# Designing a nanobody against a YahF/FdrA-like protein

The target is a YahF/FdrA-like protein from Enterobacteriaceae.

Target sequence: MSIRIVVKKNTYFDSVSLMSISTRANKLDGVEQAFVAMATEMNKGVLKNLGLLTPELEEAKSGDLMIVIKGASEAANDQTLVAIEDLFTHKEQGGSMKRAMPRLPVRRSMFLTATWR

Starting nanobody, numbered sequentially along the chain: QVQLVESGGGSVQPGESLRLSCQASGRISSNATMAWYRQAPGKQRELVARIYGDGGREYGDSAWGRFTISRDNTRNTVYLQMTSLNVEDTAVYYCNGRQRSPRNPGEEIEYWGRGTQVTVSS

Predicted complex (target, then binder):
């Protein structure tokens, strides 16, 4: 069991999209709990009630995206994070990110590194 | 050649705090994955915390809520802030680093520090 925390700065998604992504992530194998939300004070309050709020999450700005995964293993958390990022690319939202961008070598390298480390 | 040197270990009482430091010497990337592991007597080495090159963090279950990993790339240093220490936290704490080889980018190089002792006792 381990906890993965990612804060994506200046990354906005609407609450309906993030709720859908969170629901799908919570159904994935090896996920005990997944929380994907903007770093608003309300959402930090939810994390605090879940016992998942940390100093780095407290310092996130309201325009930042929080991804918190409590999973069975580091490898499971790697797979869950990849799945969450795929869900972001399949959402039709106006914003700074396009569907094609998640095919960058960094995403593929991160997946390979997680499985080959 | 990269060397990782841990410091900040010592003896403390339950409930106290410590901050461990791991300073890297030599050529290590600011995007290297850095981690703290620990090994208590008679136990296997376990992950405490990891910080990835993109700033993502991973915490082992035993560290969750009490320990925080951070990185200062201007000082080539990674920290582990430990709070609410208890006797079960007594262990040798090791700094670990992983980066792509500068000469062979498809390969990773792994570095380990010698460790620093943390002892929590009444």
């Amino acid at each position: 069991m381990s906890i993965r925390i990612v804060v994506k700065k200046n990354t906005y998604f609407d609450s309906v999209s993030l709720m859908s992504i969170s629901t799908r992530a919570n159904k994935l194998d090896g996920v005990e709990q997944a929380f994907v939300a903007m770093a608003t004070e309300m959402n930090k309050g939810v994390l605090k009630n879940l016992g998942l709020l940390t100093p780095e999450l407290e310092e996130a700005k309201s325009g930042d995206l929080m991804i918190v995964i409590k999973g069975a293993s580091e490898a499971a958390n790697d797979q869950t994070l990849v799945a969450i990022e795929d869900l972001f690319t399949h959402k039709e939202q106006g914003g700074s990110m396009k569907r094609a961008m998640p095919r960058l070598p960094v995403r593929r390298s991160m997946f390979l590194t997680a499985t080959w480390r | 050649q990269v060397q990782l040197v841990e410091s900040g270990g010592g003896s403390v009482q339950p409930g106290e705090s410590l901050r461990l430091s791991c300073q890297a010497s030599g050529r290590i990337s600011s995007n290297a994955t850095m981690a703290w592991y620990r090994q208590a007597p008679g136990k296997q080495r376990e992950l405490v915390a990891r910080i990835y090159g993109d700033g993502g963090r991973e915490y082992g279950d035993s560290a969750w809520g009490r320990f925080t990993i951070s990185r200062d790339n201007t000082r080539n240093t990674v920290y582990l802030q430990m709070t609410s220490l208890n006797v079960e936290d007594t262990a040798v704490y090791y700094c670990n680093g992983r980066q792509r080889s500068p000469r062979n980018p498809g390969e990773e190089i792994e570095y380990w520090g010698r460790g620093t002792q943390v002892t929590v006792s009444s």

All structures and changes in binding described here are computed predictions, not measurements.

## 1. I28->L, N31->L and G56->E

Binder residues I28 and N31 lie in CDR1 and make no lasting target contact, while G56 in CDR2 grazes target I5 and V6. The variant is predicted to bind far worse than its parent, the starting design. No reliable pose emerges. Glutamate may crowd a spot that suits glycine, but the three mutations cannot be separated here.

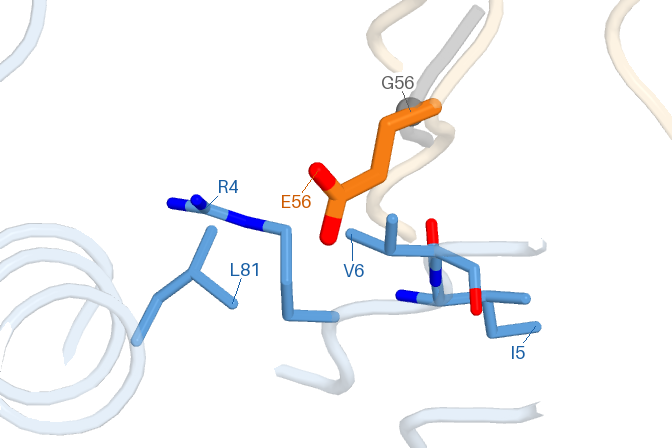
G56->E, overlaid on the parent's pose near target R4, I5, V6 and L81, with the old side chain in gray, the new one in orange and target residues in blue. Dashes in these pictures mark polar contacts in a single prediction; the text counts only contacts that most of the models share.

## 2. R57->V

R57 in CDR2 forms a backbone hydrogen bond with target I5, and it lies against target E56 in a salt bridge. With valine, the design ranks about level with the parent, which is retained. The pose shifts and the salt bridge disappears, but V57 keeps the backbone bond and packs against both target residues. The added nonpolar contact may offset the lost charge pair.

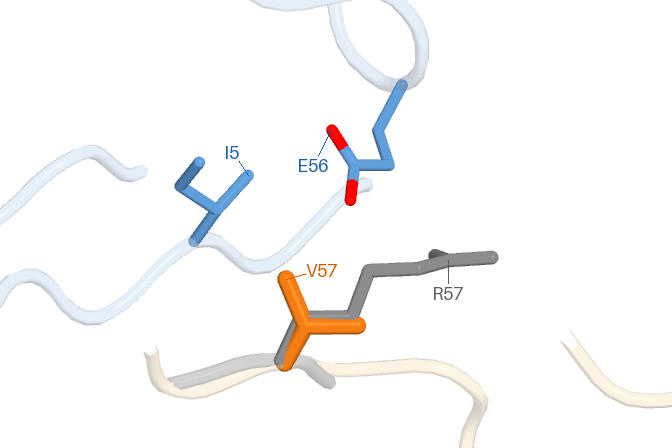
R57->V beside target I5 and E56.

## 3. N31->L and G56->E

This variant changes binder N31, which has no regular target contact, and G56, which brushes target I5 and V6. The modelled interface deteriorates sharply, leaving no dependable pose. I28->L is therefore not needed for the loss in variant 1, although either remaining mutation could be responsible.

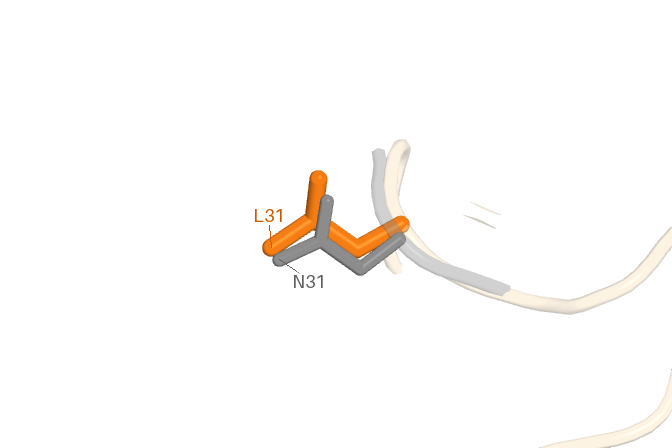
N31->L, overlaid on the parent's pose, with no target residue near enough to draw.

## 4. A32->V and G56->E

A32 in CDR1 makes no persistent target contact, and binder G56 sits at the edge of target I5 and V6. The result is a large predicted loss, with no clear placement on the target. G56->E is the only mutation shared by variants 1, 3 and 4, making it the likeliest cause. There may be too little room for a charged side chain beside this nonpolar stretch of strand.

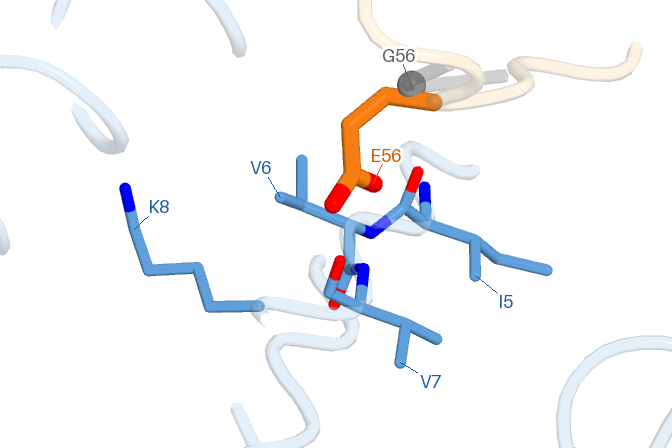
G56->E, overlaid on the parent's pose near target I5, V6, V7 and K8.

## 5. R57->Y, E58->W and Y59->W

These CDR2 residues run along a target strand. R57 and Y59 form backbone hydrogen bonds with target I5 and I3, respectively, and both contact target E56. Between them, E58 hydrogen-bonds to target S2 and N77 and forms a salt bridge with target R4.

The variant ranks far lower, and its pose is unresolved. The large rings probably disrupt the close fit and its polar contacts, though no single mutation can be blamed.

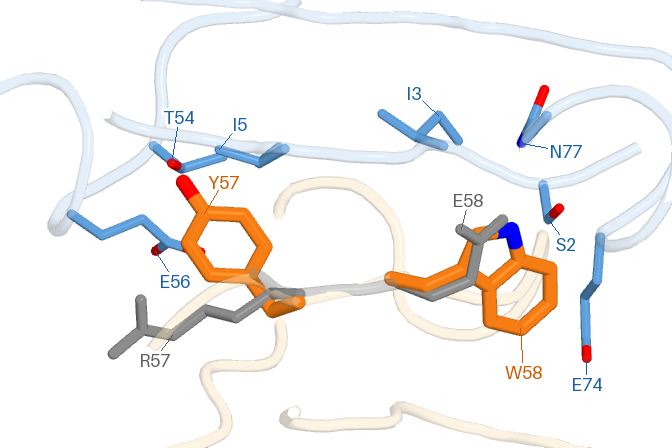
E58->W and R57->Y, overlaid on the parent's pose among target S2, I3, I5, E56, E74 and N77.

## 6. R50->G, E58->S and Y59->V

In CDR2, R50 forms a salt bridge with target E74, and E58 forms one with target R4. Y59 rests against target I5 and hydrogen-bonds to target E56. With all three shortened, the nanobody is predicted to bind much worse, and no convincing pose remains. The smaller residues cannot form those salt bridges and offer less packing surface, which together could explain the loss.

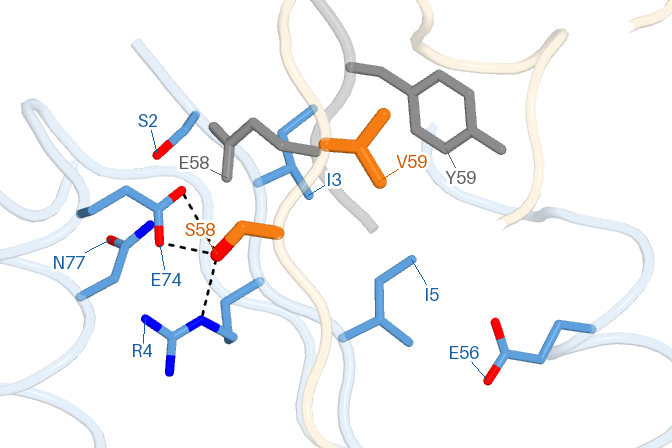
E58->S and Y59->V near target S2, I3, R4, I5, E56, E74 and N77.

## 7. Y52->F

Y52 in CDR2 lies against target R4 and hydrogen-bonds to it. Removing the hydroxyl gives a predicted gain, and this variant becomes the parent.

The pose shifts, and F52 still packs against R4 without the hydrogen bond. Binder E58 also comes close to the like-charged target E74. Aromatic rings pack well against arginine, so the ring may be the useful part of this residue, but these contacts do not explain the gain itself.

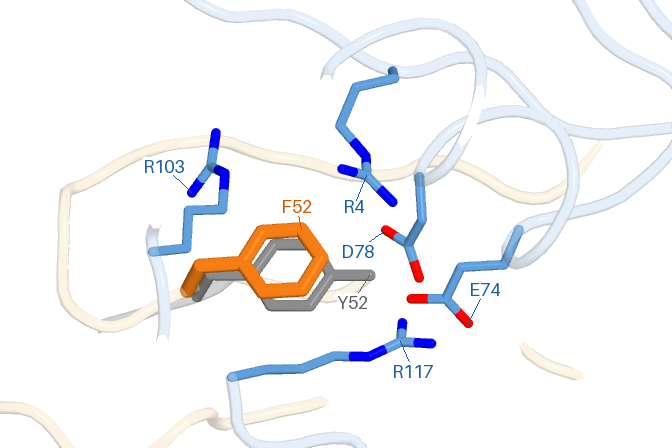
Y52->F near target R4, E74, D78, R103 and R117.

## 8. F52->Y, D54->F and E58->Y

Binder F52 packs against target R4, D54 in CDR2 has no consistent contact, and E58 bonds to target S2, R4 and N77. The variant falls far below the parent in rank and has no trustworthy pose. Tyrosine at 52 supports a complex in the starting design, so suspicion falls on the other mutations, especially the removal of the charge at 58.

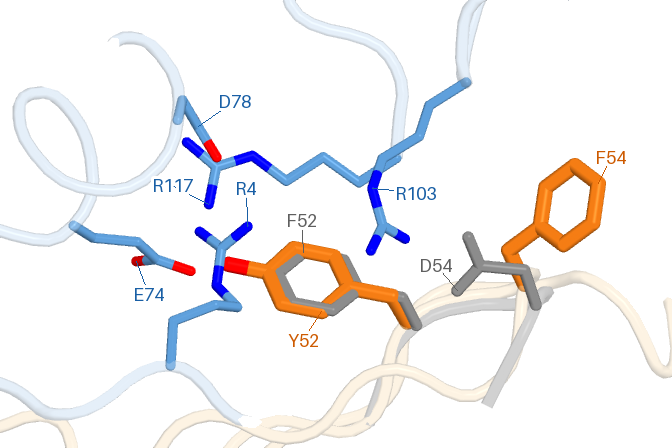
D54->F and F52->Y, overlaid on the parent's pose near target R4, E74, D78, R103 and R117.

## 9. F52->V and G56->A

The ring of binder F52 rests on target R4, and G56 lightly contacts target I5. A large predicted loss follows these mutations, with the pose left uncertain. Valine may cover R4 poorly, or even a methyl group at 56 may disturb the local fit. The variant does not distinguish these possibilities.

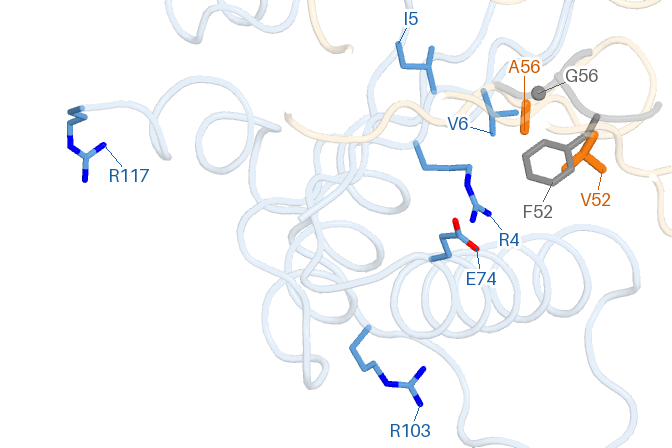
G56->A and F52->V near target R4, I5, V6, E74, R103 and R117.

## 10. R50->F and G106->L

Binder R50 lies against target E74 in a salt bridge, whereas G106 in CDR3 has no stable target contact. The modelled interface deteriorates greatly, and no pose can be assigned with confidence. Phenylalanine cannot balance the charge of E74, a plausible cause, although replacing the glycine could also alter CDR3.

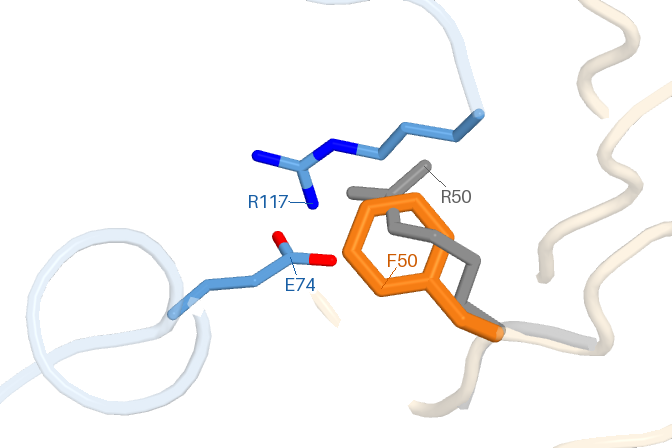
R50->F, overlaid on the parent's pose near target E74 and R117.

## 11. E58->D

Binder E58 reaches target S2 and N77 with hydrogen bonds and target R4 with a salt bridge, while sitting close to target E74. Aspartate keeps the charge but is one methylene shorter. It is predicted to bind far worse, with no well-defined pose. This single mutation shows that charge alone is insufficient, probably because the carboxylate needs glutamate's reach to meet its partners.

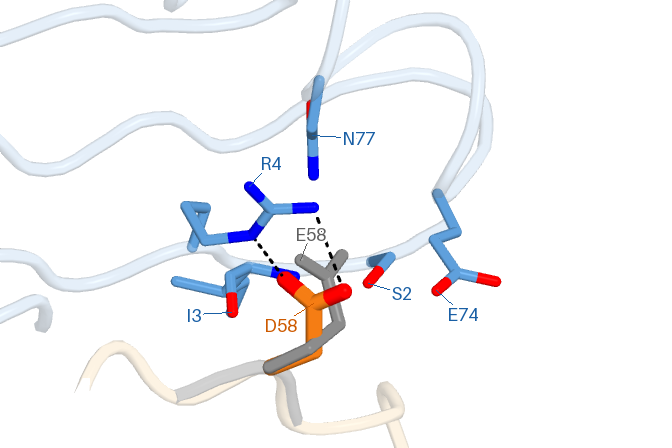
E58->D among target S2, I3, R4, E74 and N77.

## 12. R57->H

Binder R57 pairs with the backbone of target I5 and forms a salt bridge with target E56. Histidine here ranks much lower than the parent.

In the shifted pose, H57 keeps the backbone bond, still packs against target E56 and trades the salt bridge for a hydrogen bond. These contacts do not account for so large a loss, since valine also gives up the salt bridge at no apparent cost. The polar ring may fit less well than either arginine or valine.

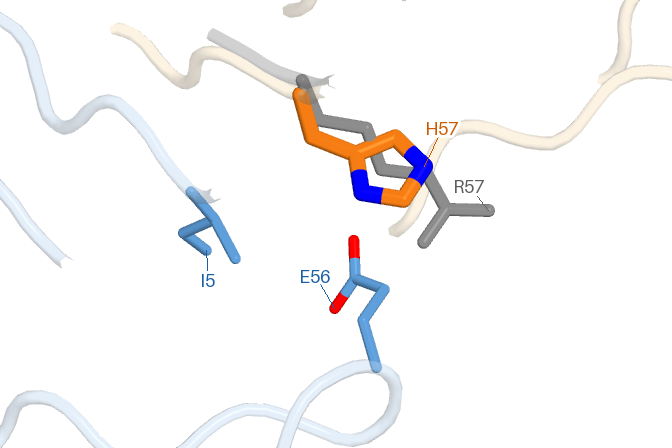
R57->H beside target I5 and E56.

## 13. F52->V, Y59->N and E108->S

Binder F52 contacts target R4, Y59 contacts target I3, I5 and E56, and E108 in CDR3 has no regular partner on the target. The combination brings a large predicted loss and yields no credible pose. Removing both aromatic rings probably strips away useful packing, though their separate contributions are unknown.

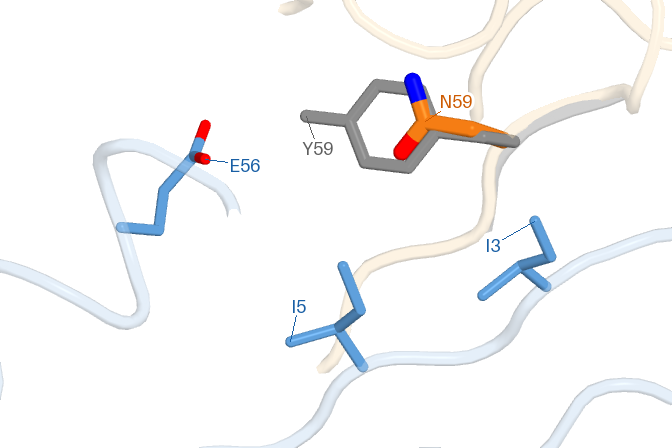
Y59->N near target I3, I5 and E56.

## 14. E58->M

Binder E58 bonds to target S2, R4 and N77 but also lies near the negative charge of target E74. Methionine is similar in length and uncharged. The variant is predicted to bind much worse, and the pose is no longer reliable. Any relief from repulsion seems outweighed by the missing polar bonds. Together with E58->D, this suggests that the site needs both length and a carboxylate.

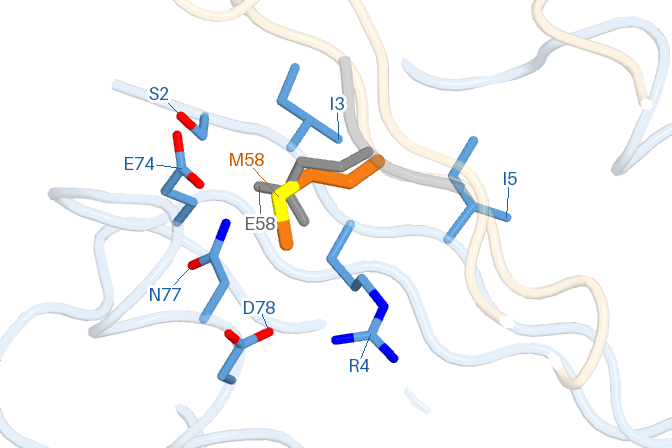
E58->M among target S2, I3, R4, I5, E74, N77 and D78.

## 15. I51->F and E107->K

Neither I51 in CDR2 nor E107 in CDR3 makes sustained contact with the target. The variant ranks higher and becomes the parent, carrying both mutations alongside F52.

The pose shifts, but neither new residue gains a lasting contact, so direct interactions do not explain the improvement. Altered loop support or overall charge might contribute, and neither mutation can be credited alone.

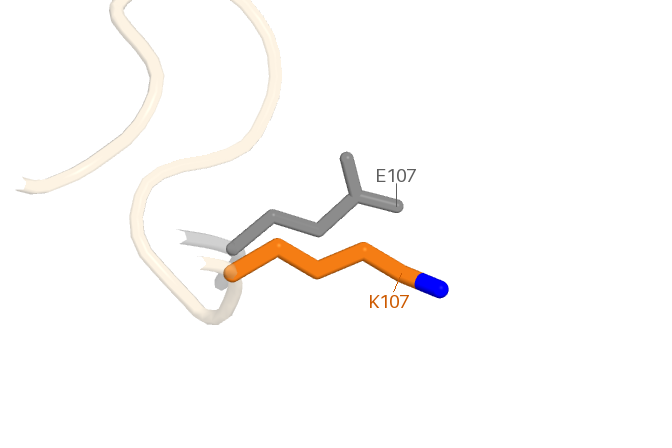
E107->K, with no target residue near enough to draw.

## 16. D54->L, G56->M and Y59->M

In the current parent, binder D54 forms a salt bridge with target R107. G56 skims target I5 and V6, and Y59 contacts target I3, I5 and E56. The modelled interface deteriorates severely, with no secure pose. The lost charge, added bulk at 56 and missing tyrosine are all plausible contributors.

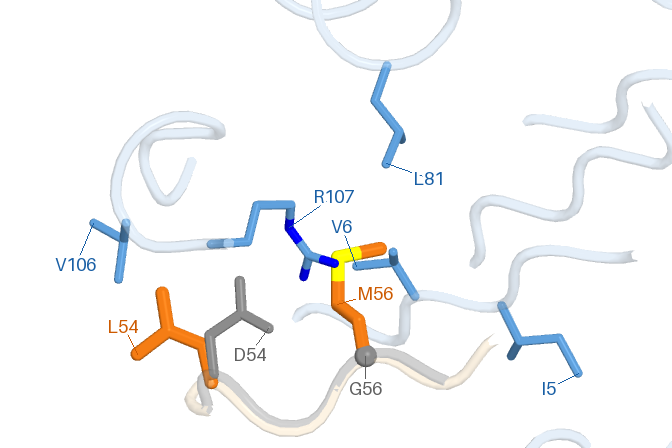
G56->M and D54->L, overlaid on the parent's pose near target I5, V6, L81, V106 and R107.

## 17. I28->L, N31->L and R57->V

Binder I28 and N31 still have no lasting target contact, while R57 holds the backbone of target I5 and the charge of target E56. This variant is predicted to bind better, and all three mutations are kept.

The pose shifts. V57 retains the backbone bond and packs against both target residues, and framework L47 regains the contact with target E74 seen in the starting design. L28 and L31 make no steady contact. Because R57->V alone is neutral in an earlier parent, the gain cannot be assigned to it. Tolerance of both leucines further implicates G56->E in variants 1 and 3.

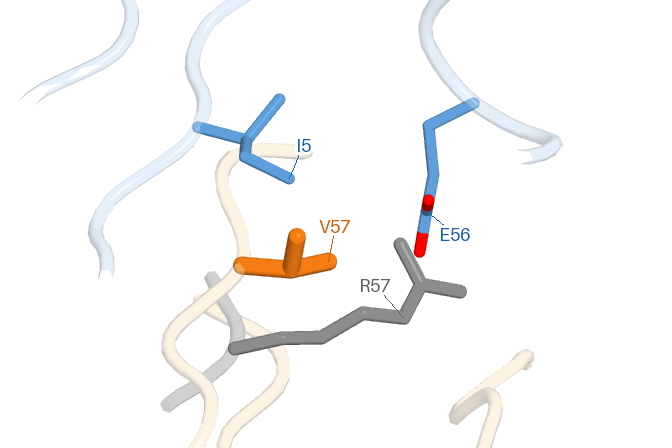
R57->V beside target I5 and E56.

## What this target wants from a binder

Variant 17 is the best design overall. It carries I28->L, N31->L, I51->F, Y52->F, R57->V and E107->K, ranks far above the start and has a confidently predicted interface.

Final sequence: QVQLVESGGGSVQPGESLRLSCQASGRLSSLATMAWYRQAPGKQRELVARFFGDGGVEYGDSAWGRFTISRDNTRNTVYLQMTSLNVEDTAVYYCNGRQRSPRNPGKEIEYWGRGTQVTVSS

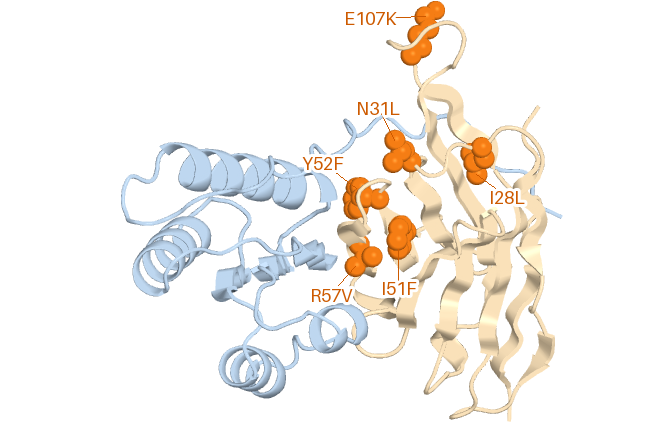
The final complex, with the target in pale blue, the binder in pale orange and side chains that differ from the start as orange spheres.

The predictions favor a CDR2 that lies along the target's first strand, with binder positions 57 and 59 forming backbone hydrogen bonds to target I5 and I3. Glutamate at 58 is the clearest side-chain requirement, reaching target S2, R4 and N77. Position 52 favors phenylalanine over tyrosine against target R4, and position 57 accepts valine or arginine.

The framework completes the site, although these residues are never varied. Binder W64 packs against target I3, I5, L52 and T54 and hydrogen-bonds to the backbone of target G51. Binder D61 pairs with the backbone of target M1, and binder L47 rests against target E74.

The predictions also favor keeping binder R50 opposite target E74, Y59 against target I5 and E56, and glycine at 56. Every variant replacing one of these ranks far lower, though each carries other mutations too. The clearest things to avoid in the binder are a shorter acid or a nonpolar residue at 58 and histidine at 57.